Researcher: The target is a restriction endonuclease type IV Mrr domain-containing protein, possibly just one domain of it: MNRSLPESQEHQDLVSMMVRHFEKEGYTAINADIPGMTKPAIIYGTNRNHVPDLTAMKSSTFIILEAETSDTILDDHTTSQWSLFADAARKAGGEFHVVVPKGSRSVAEQRAANLGISIDTIWTPK

The starting binder is a nanobody, numbered sequentially along its chain: QVQLVESGGGLVQVGGSLRLSCVVSGSVSRLFFIGWYRQAPGKRREMVADIYGNGSTNYAGSVKGRFTISRDNAKKTSYLQMNNVKPEDTGVYYCRLLYPREYWGQGTQVTVSS

Predicted complex (target, then binder):
Amino acid sequence: MNRSLPESQEHQDLVSMMVRHFEKEGYTAINADIPGMTKPAIIYGTNRNHVPDLTAMKSSTFIILEAETSDTILDDHTTSQWSLFADAARKAGGEFHVVVPKGSRSVAEQRAANLGISIDTIWTPK
Amino acid sequence: QVQLVESGGGLVQVGGSLRLSCVVSGSVSRLFFIGWYRQAPGKRREMVADIYGNGSTNYAGSVKGRFTISRDNAKKTSYLQMNNVKPEDTGVYYCRLLYPREYWGQGTQVTVSS
């Protein structure tokens, strides 16, 4: 019997924060990989498939969002996810967003630059 | 509210061709991610082809060069052109839409006979 390993509590807290924020700001069709919510649909790639942490709609714009903790921003897994989701968002005419802990914005920006991808919005806790 | 209806399945000889259609109805103004998936008896559903909002496509390796996915946004319809079919292409073909939630059709049977 195979089970997914749980995400860290910090990671889950970031996703939950974004769910609450998106709800408050009028985003719709919010799906999130946290207890009590419908998981986002899998995004298929050429080599690797990934399930986003959060998907939503802002008006007619499809949003794919990933949460990273300060210690996962530079992981190879994160490279695979960000590359896939940024590409899928671009092809769909949507946006790719990332949420990171307070103080990690610069690391996320540098990682995206090193990967040659665009992140439409980087979110941080207040 | 959103419904997907597949059609065009049936019996086809090895090496033959078949065209599947998926009509999307309900409150959908755009087809963001629409694709075709298939399931053989006793196996898990697998991706066959996806087409994105900007017209880009993605294919499973086993069908690349033989199948072509397309769409007509005005008719809210996706097509899967299946050429040079093989026995391994036998299965139930499902249409999948991601907008904004995931929706599936009920499937259409394709049977490849020798």

Where do they meet?

Modeller: The target site includes strand residues M57 and F62, helix residues A88, K91 and A92, and loop residues A29 and A41 to Y44. The binder covers it with its three CDR loops and framework residues Y37 and M47. All structures and binding effects here are computed, not measured.

Researcher: The first round mutates the binder from F to L at position 32, Y to D at 52 and N to F at 54. What happens?

Modeller: The variant is a far poorer predicted binder. In the parent sequence, F32 in CDR1 lies against target M57 and F62, while Y52 and N54 in CDR2 contact target K91. The variant has no reliable pose, and no single mutation can be blamed.

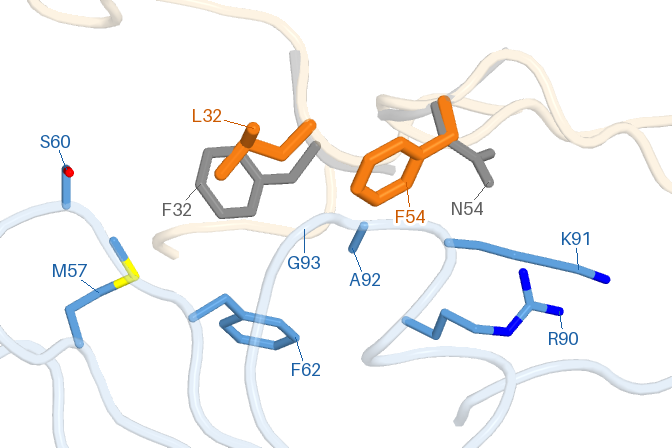
Binder mutations to L32 and F54, overlaid on the parent pose near target M57, F62 and K91, with old side chains gray, new ones orange and target residues blue. The close-ups each come from a single predicted structure, whose polar contacts are dashed; the text follows the consensus of the predictions, so the two can differ.

Researcher: What about F to N at position 33, Y to F at 99 and P to F at 100?

Modeller: They are predicted to impair binding severely. Binder F33 meets target I43, F62, A88 and A92, P100 in CDR3 meets A29 and M57, and Y99 has no consistent partner. Polar asparagine may suit that hydrophobic patch badly, but the new pose is uncertain.

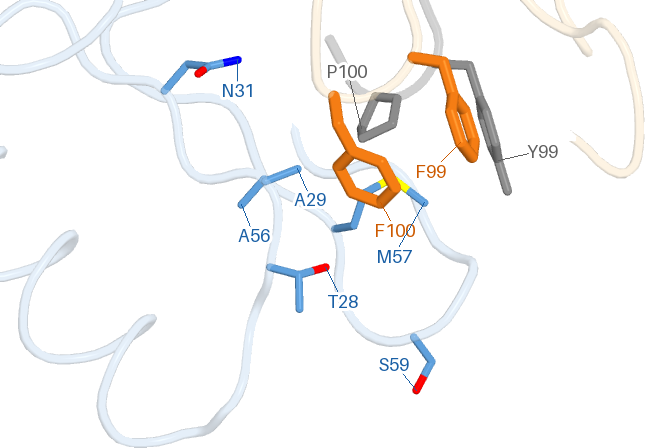
Binder mutations to F99 and F100, overlaid on the parent pose near target A29 and M57.

Researcher: And D to V at position 50, R to E at 96 and P to I at 100?

Modeller: That is computed to be very unfavorable, with no dependable pose. In the parent, D50 grazes target Y44, while R96 rests on it and hydrogen-bonds to the I42 backbone. Glutamate cannot donate that bond, though the other mutations may matter too.

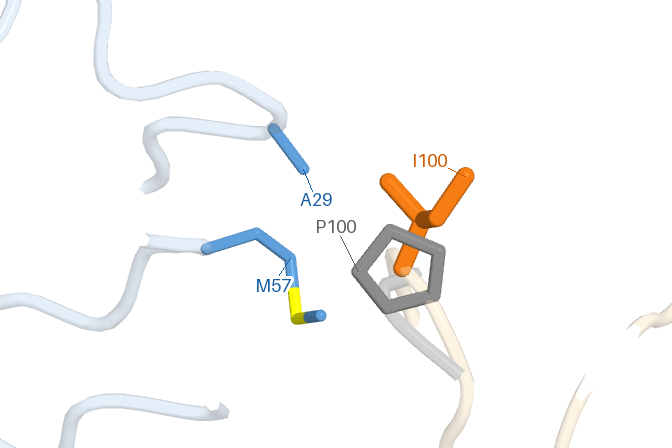
The binder mutation to I100, beside target A29 and M57.

Researcher: L to D at position 98, alone?

Modeller: It is predicted to be highly deleterious, leaving the pose unresolved. Binder L98 sits against target A41 and F62, where burying a charge is probably costly.

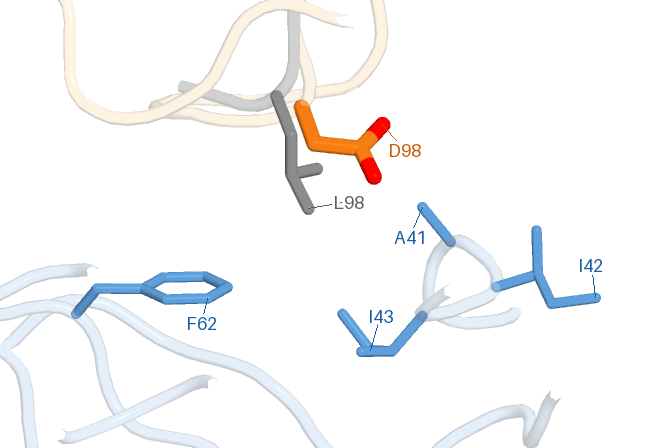
The binder mutation to D98, overlaid on the parent pose near target A41 and F62.

Researcher: S to R at position 56?

Modeller: This is a much poorer predicted binder. Binder S56 touches target K91, so arginine might bring crowding or charge repulsion, although no trustworthy pose confirms it.

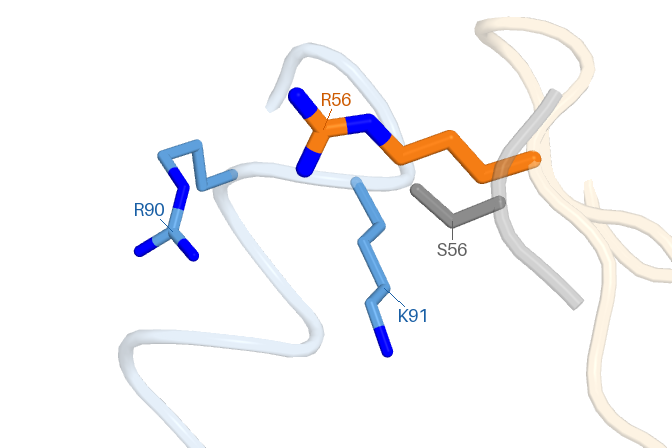
The binder mutation to R56, beside target R90 and K91.

Researcher: R to N at position 30?

Modeller: It is predicted to impair binding. Binder R30 only brushes target A92 and the variant's placement is uncertain, so the contacts offer no explanation.

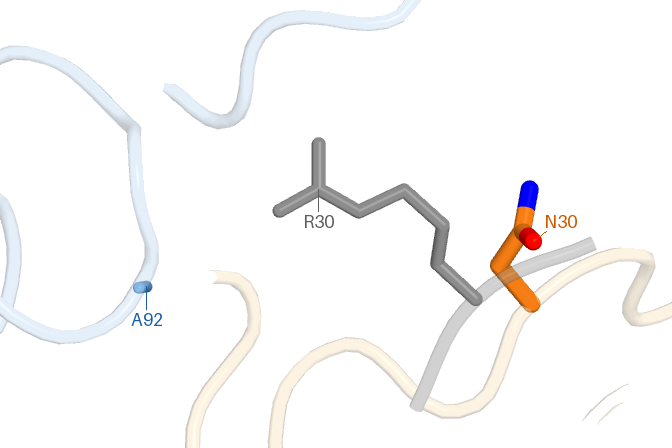
The binder mutation to N30, beside target A92.

Researcher: F to L at position 32, G to L at 53 and N to D at 54?

Modeller: The result is a far better predicted binder and becomes the parent sequence. The pose shifts. Binder L32 keeps target F62 but loses M57, and L53 trades glycine's backbone bond to K91 for packing on A92. D54 retains its backbone bond to K91, whose charge it may complement. Binder Y99 gains target P40 and A41, while R96 loses its bond to I42. The mutations share the credit.

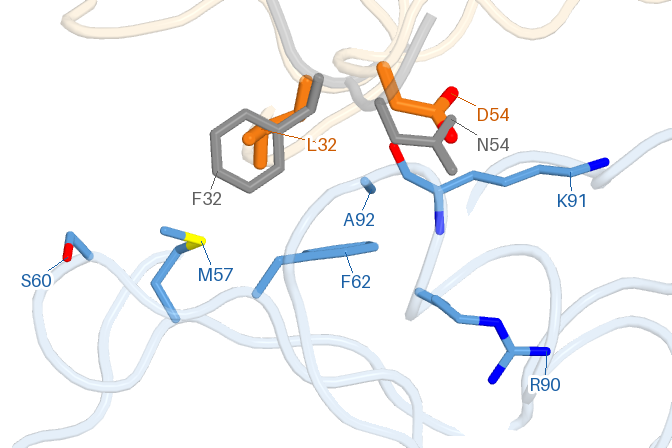
Binder mutations to L32 and D54, near target M57, F62 and K91.

Researcher: From that parent, R to Y at position 30, D to Q at 54 and R to W at 101?

Modeller: These are predicted to be very damaging, and no convincing pose emerges. The parent has hydrogen bonds from R30 to target S60, D54 to K91, and R101 to I30 and N31. Disturbing several together may be the cost.

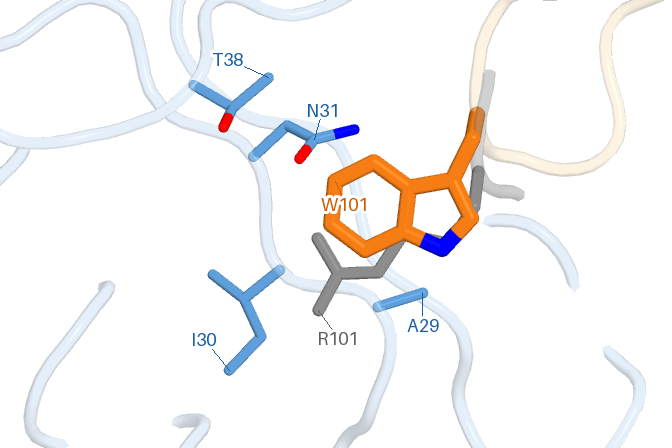
The binder mutation to W101, near target A29, I30 and N31.

Researcher: L to Y at position 32, L to M at 98 and Y to V at 99?

Modeller: Predicted binding is greatly impaired. Binder Y32 swaps packing on target F62 for a bond to the S60 backbone, and M98 keeps A41. Y99 reaches target P40, A41, I43, T55 and F62, but valine retains only F62. That lost coverage may contribute.

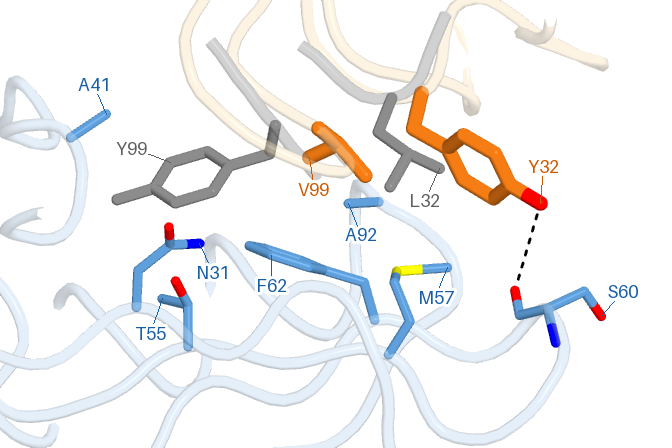
Binder mutations to Y32 and V99, near target A41, S60 and F62.

Researcher: F to I at position 33?

Modeller: It is predicted to be beneficial and is carried forward. Phenylalanine packs on target I43, whereas isoleucine only skims I43 and A92. Binder Y37 and R96 regain target Y44, and R96 bonds to I42 again, while Y99 leaves P40 and A41. The smaller hydrophobic residue may let the binder settle differently.

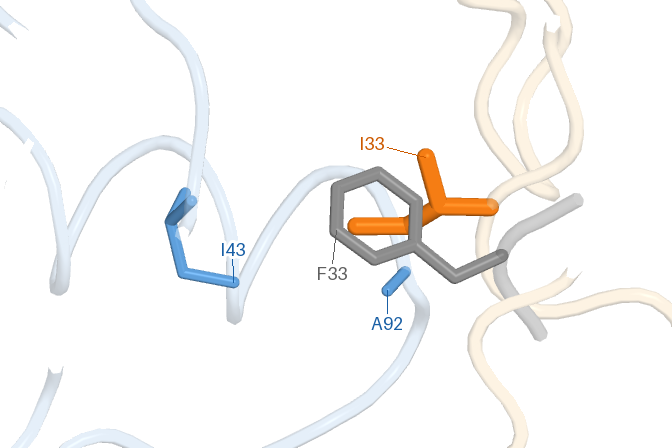
The binder mutation to I33, beside target I43 and A92.

Researcher: R to N at position 30, L to F at 32 and R to D at 101?

Modeller: This set is computed to be favorable and gives the new parent sequence. Binder N30 gives up arginine's bond to target S60, but F32 spans both M57 and F62. Where R101 scarcely reaches target N31, D101 hydrogen-bonds to it and packs on A29. Binder I33 also gains F62, Y52 gains A92, and Y99 gains M57. N30 is deleterious alone in the starting binder, so either context matters or its companions outweigh it.

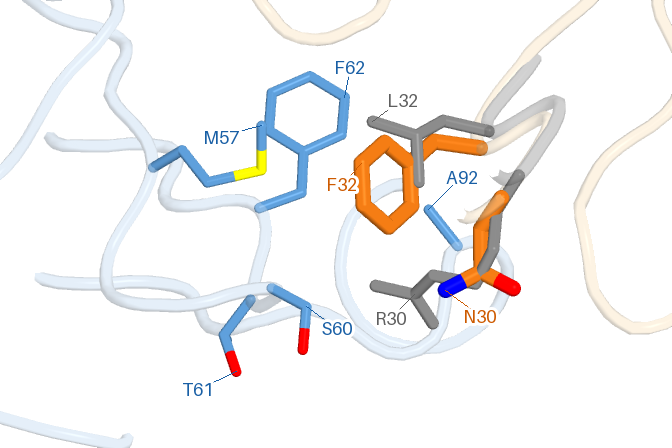
Binder mutations to N30 and F32, near target M57, S60 and F62.

Researcher: Y to G at position 52, S to T at 56 and N to S at 58?

Modeller: They make a poorer predicted binder. Binder Y52 covers target A88, K91 and A92, while glycine hardly reaches K91. T56 still touches K91, and position 58 switches its hydrogen bond from the Y44 backbone to K91. The pose moves and binder D54 loses K91, perhaps because the ring's support is gone.

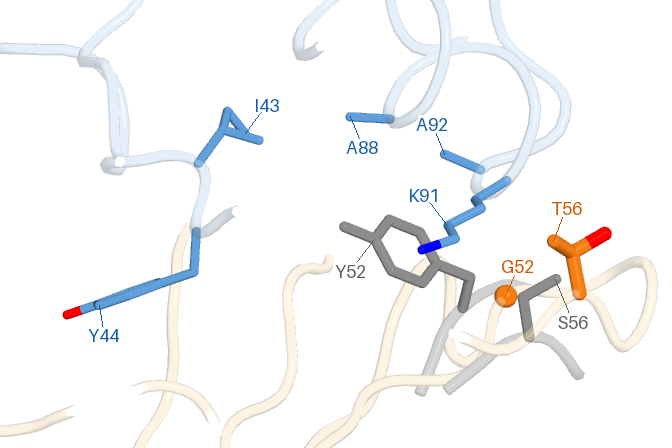
Binder mutations to G52 and T56, near target A88, K91 and A92.

Researcher: F to T at position 32, S to K at 56 and Y to R at 99?

Modeller: The combination is predicted to be strongly deleterious. Binder T32 exchanges target M57 for A92, and R99 only grazes M57, where tyrosine packs. K56 puts positive charge near target R90. Both thinner packing and repulsion plausibly contribute.

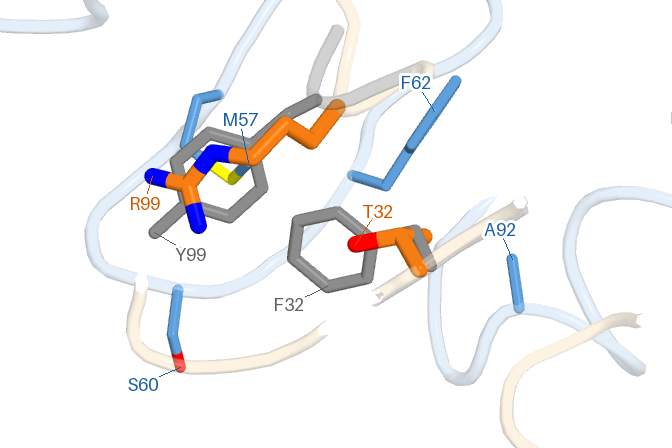
Binder mutations to T32 and R99, near target M57, F62 and A92.

Researcher: L to G at position 53, P to F at 100 and D to R at 101?

Modeller: These are computed to be highly unfavorable. Binder G53 recovers its backbone bond to target K91 but loses A92. Of proline's partners, F100 keeps A29 and M57 and drops A56 and F62. R101 loses the bond to N31. This round cannot separate their effects.

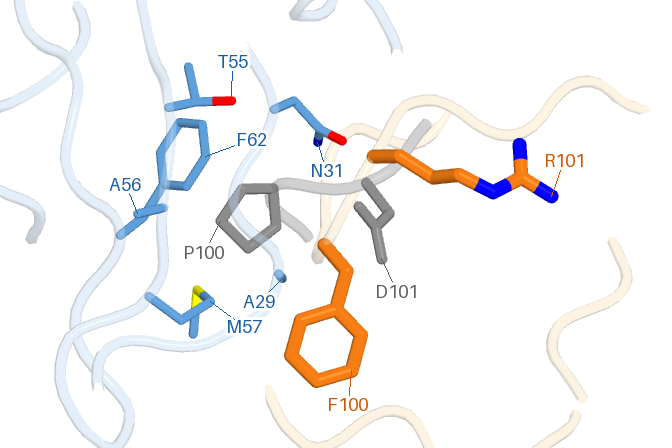
Binder mutations to F100 and R101, near target A29, N31 and M57.

Researcher: N to Q at position 30?

Modeller: It is predicted to be neutral, so the parent sequence stays. Both amides only brush target S60, which probably leaves the extra length little to change.

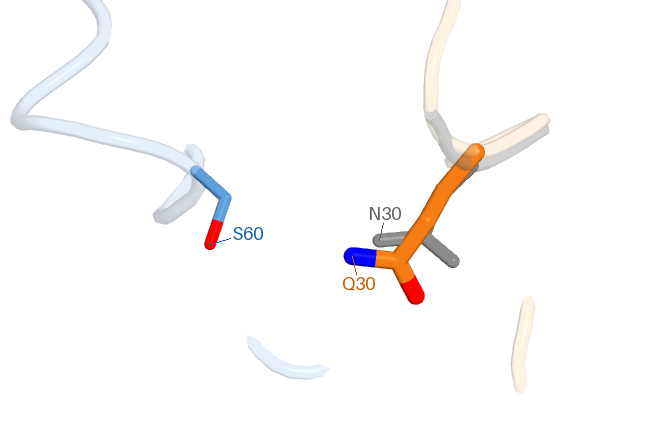
The binder mutation to Q30, beside target S60.

Researcher: Y to G at position 52, by itself?

Modeller: It is predicted to be damaging. The ring's packing on the target helix largely disappears, the pose shifts, and binder D54 again loses its backbone bond to K91. This suggests the tyrosine helps hold CDR2 in place.

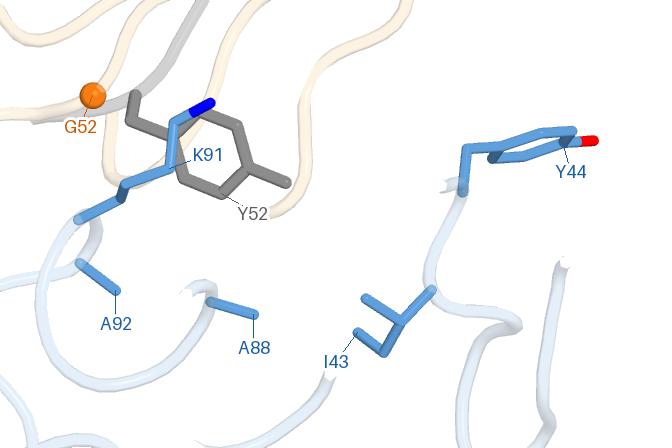
The binder mutation to G52, near target A88, K91 and A92.

Researcher: And P to F at position 100, by itself?

Modeller: That gives a far poorer predicted binder. F100 misses target A56 and F62, while binder I33 loses F62, Y52 loses A92 and Y99 loses M57. Compact, rigid proline probably shapes CDR3 to fit this surface.

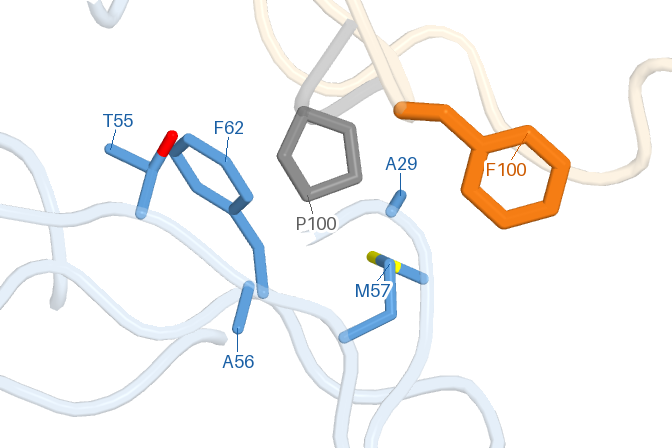
The binder mutation to F100, near target A29, A56, M57 and F62.

Researcher: Which design comes out best overall?

Modeller: The one that adds N30, I33, L53, D54 and D101 to the starting binder, with F32 restored. It is a far better predicted binder than the start, with a confidently modelled interface: QVQLVESGGGLVQVGGSLRLSCVVSGSVSNLFIIGWYRQAPGKRREMVADIYLDGSTNYAGSVKGRFTISRDNAKKTSYLQMNNVKPEDTGVYYCRLLYPDEYWGQGTQVTVSS

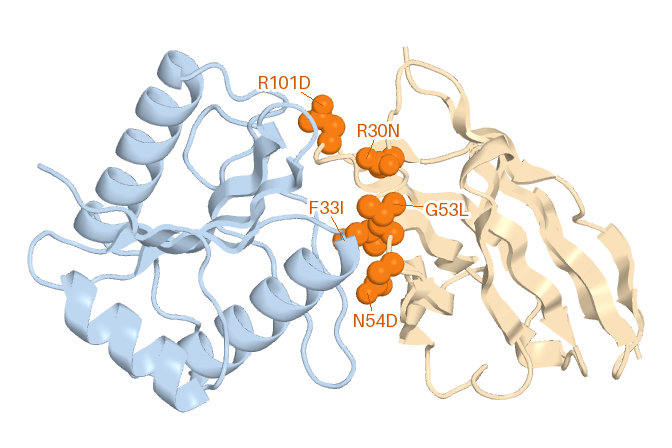
The final complex, with the target pale blue, the binder pale orange and side chains that differ from the start as orange spheres.

Researcher: So what does this target want from a binder?

Modeller: The predictions favor hydrophobic cover around target M57 and F62, supplied by binder F32, I33, L98, Y99 and P100. Against the target helix, they favor a ring at 52 and a small residue at 56. Binder L53 and D54 meet that helix and D101 bonds to target N31, though each is supported only in combination. Along the target loop from A41 to Y44, the best design keeps packing from Y37 and M47 and hydrogen bonds from R96 and N58. Position 30 accepts either amide.

The predictions argue against a negative charge at 98, a long positive side chain at 56, glycine at 52 and a bulky ring replacing proline at 100.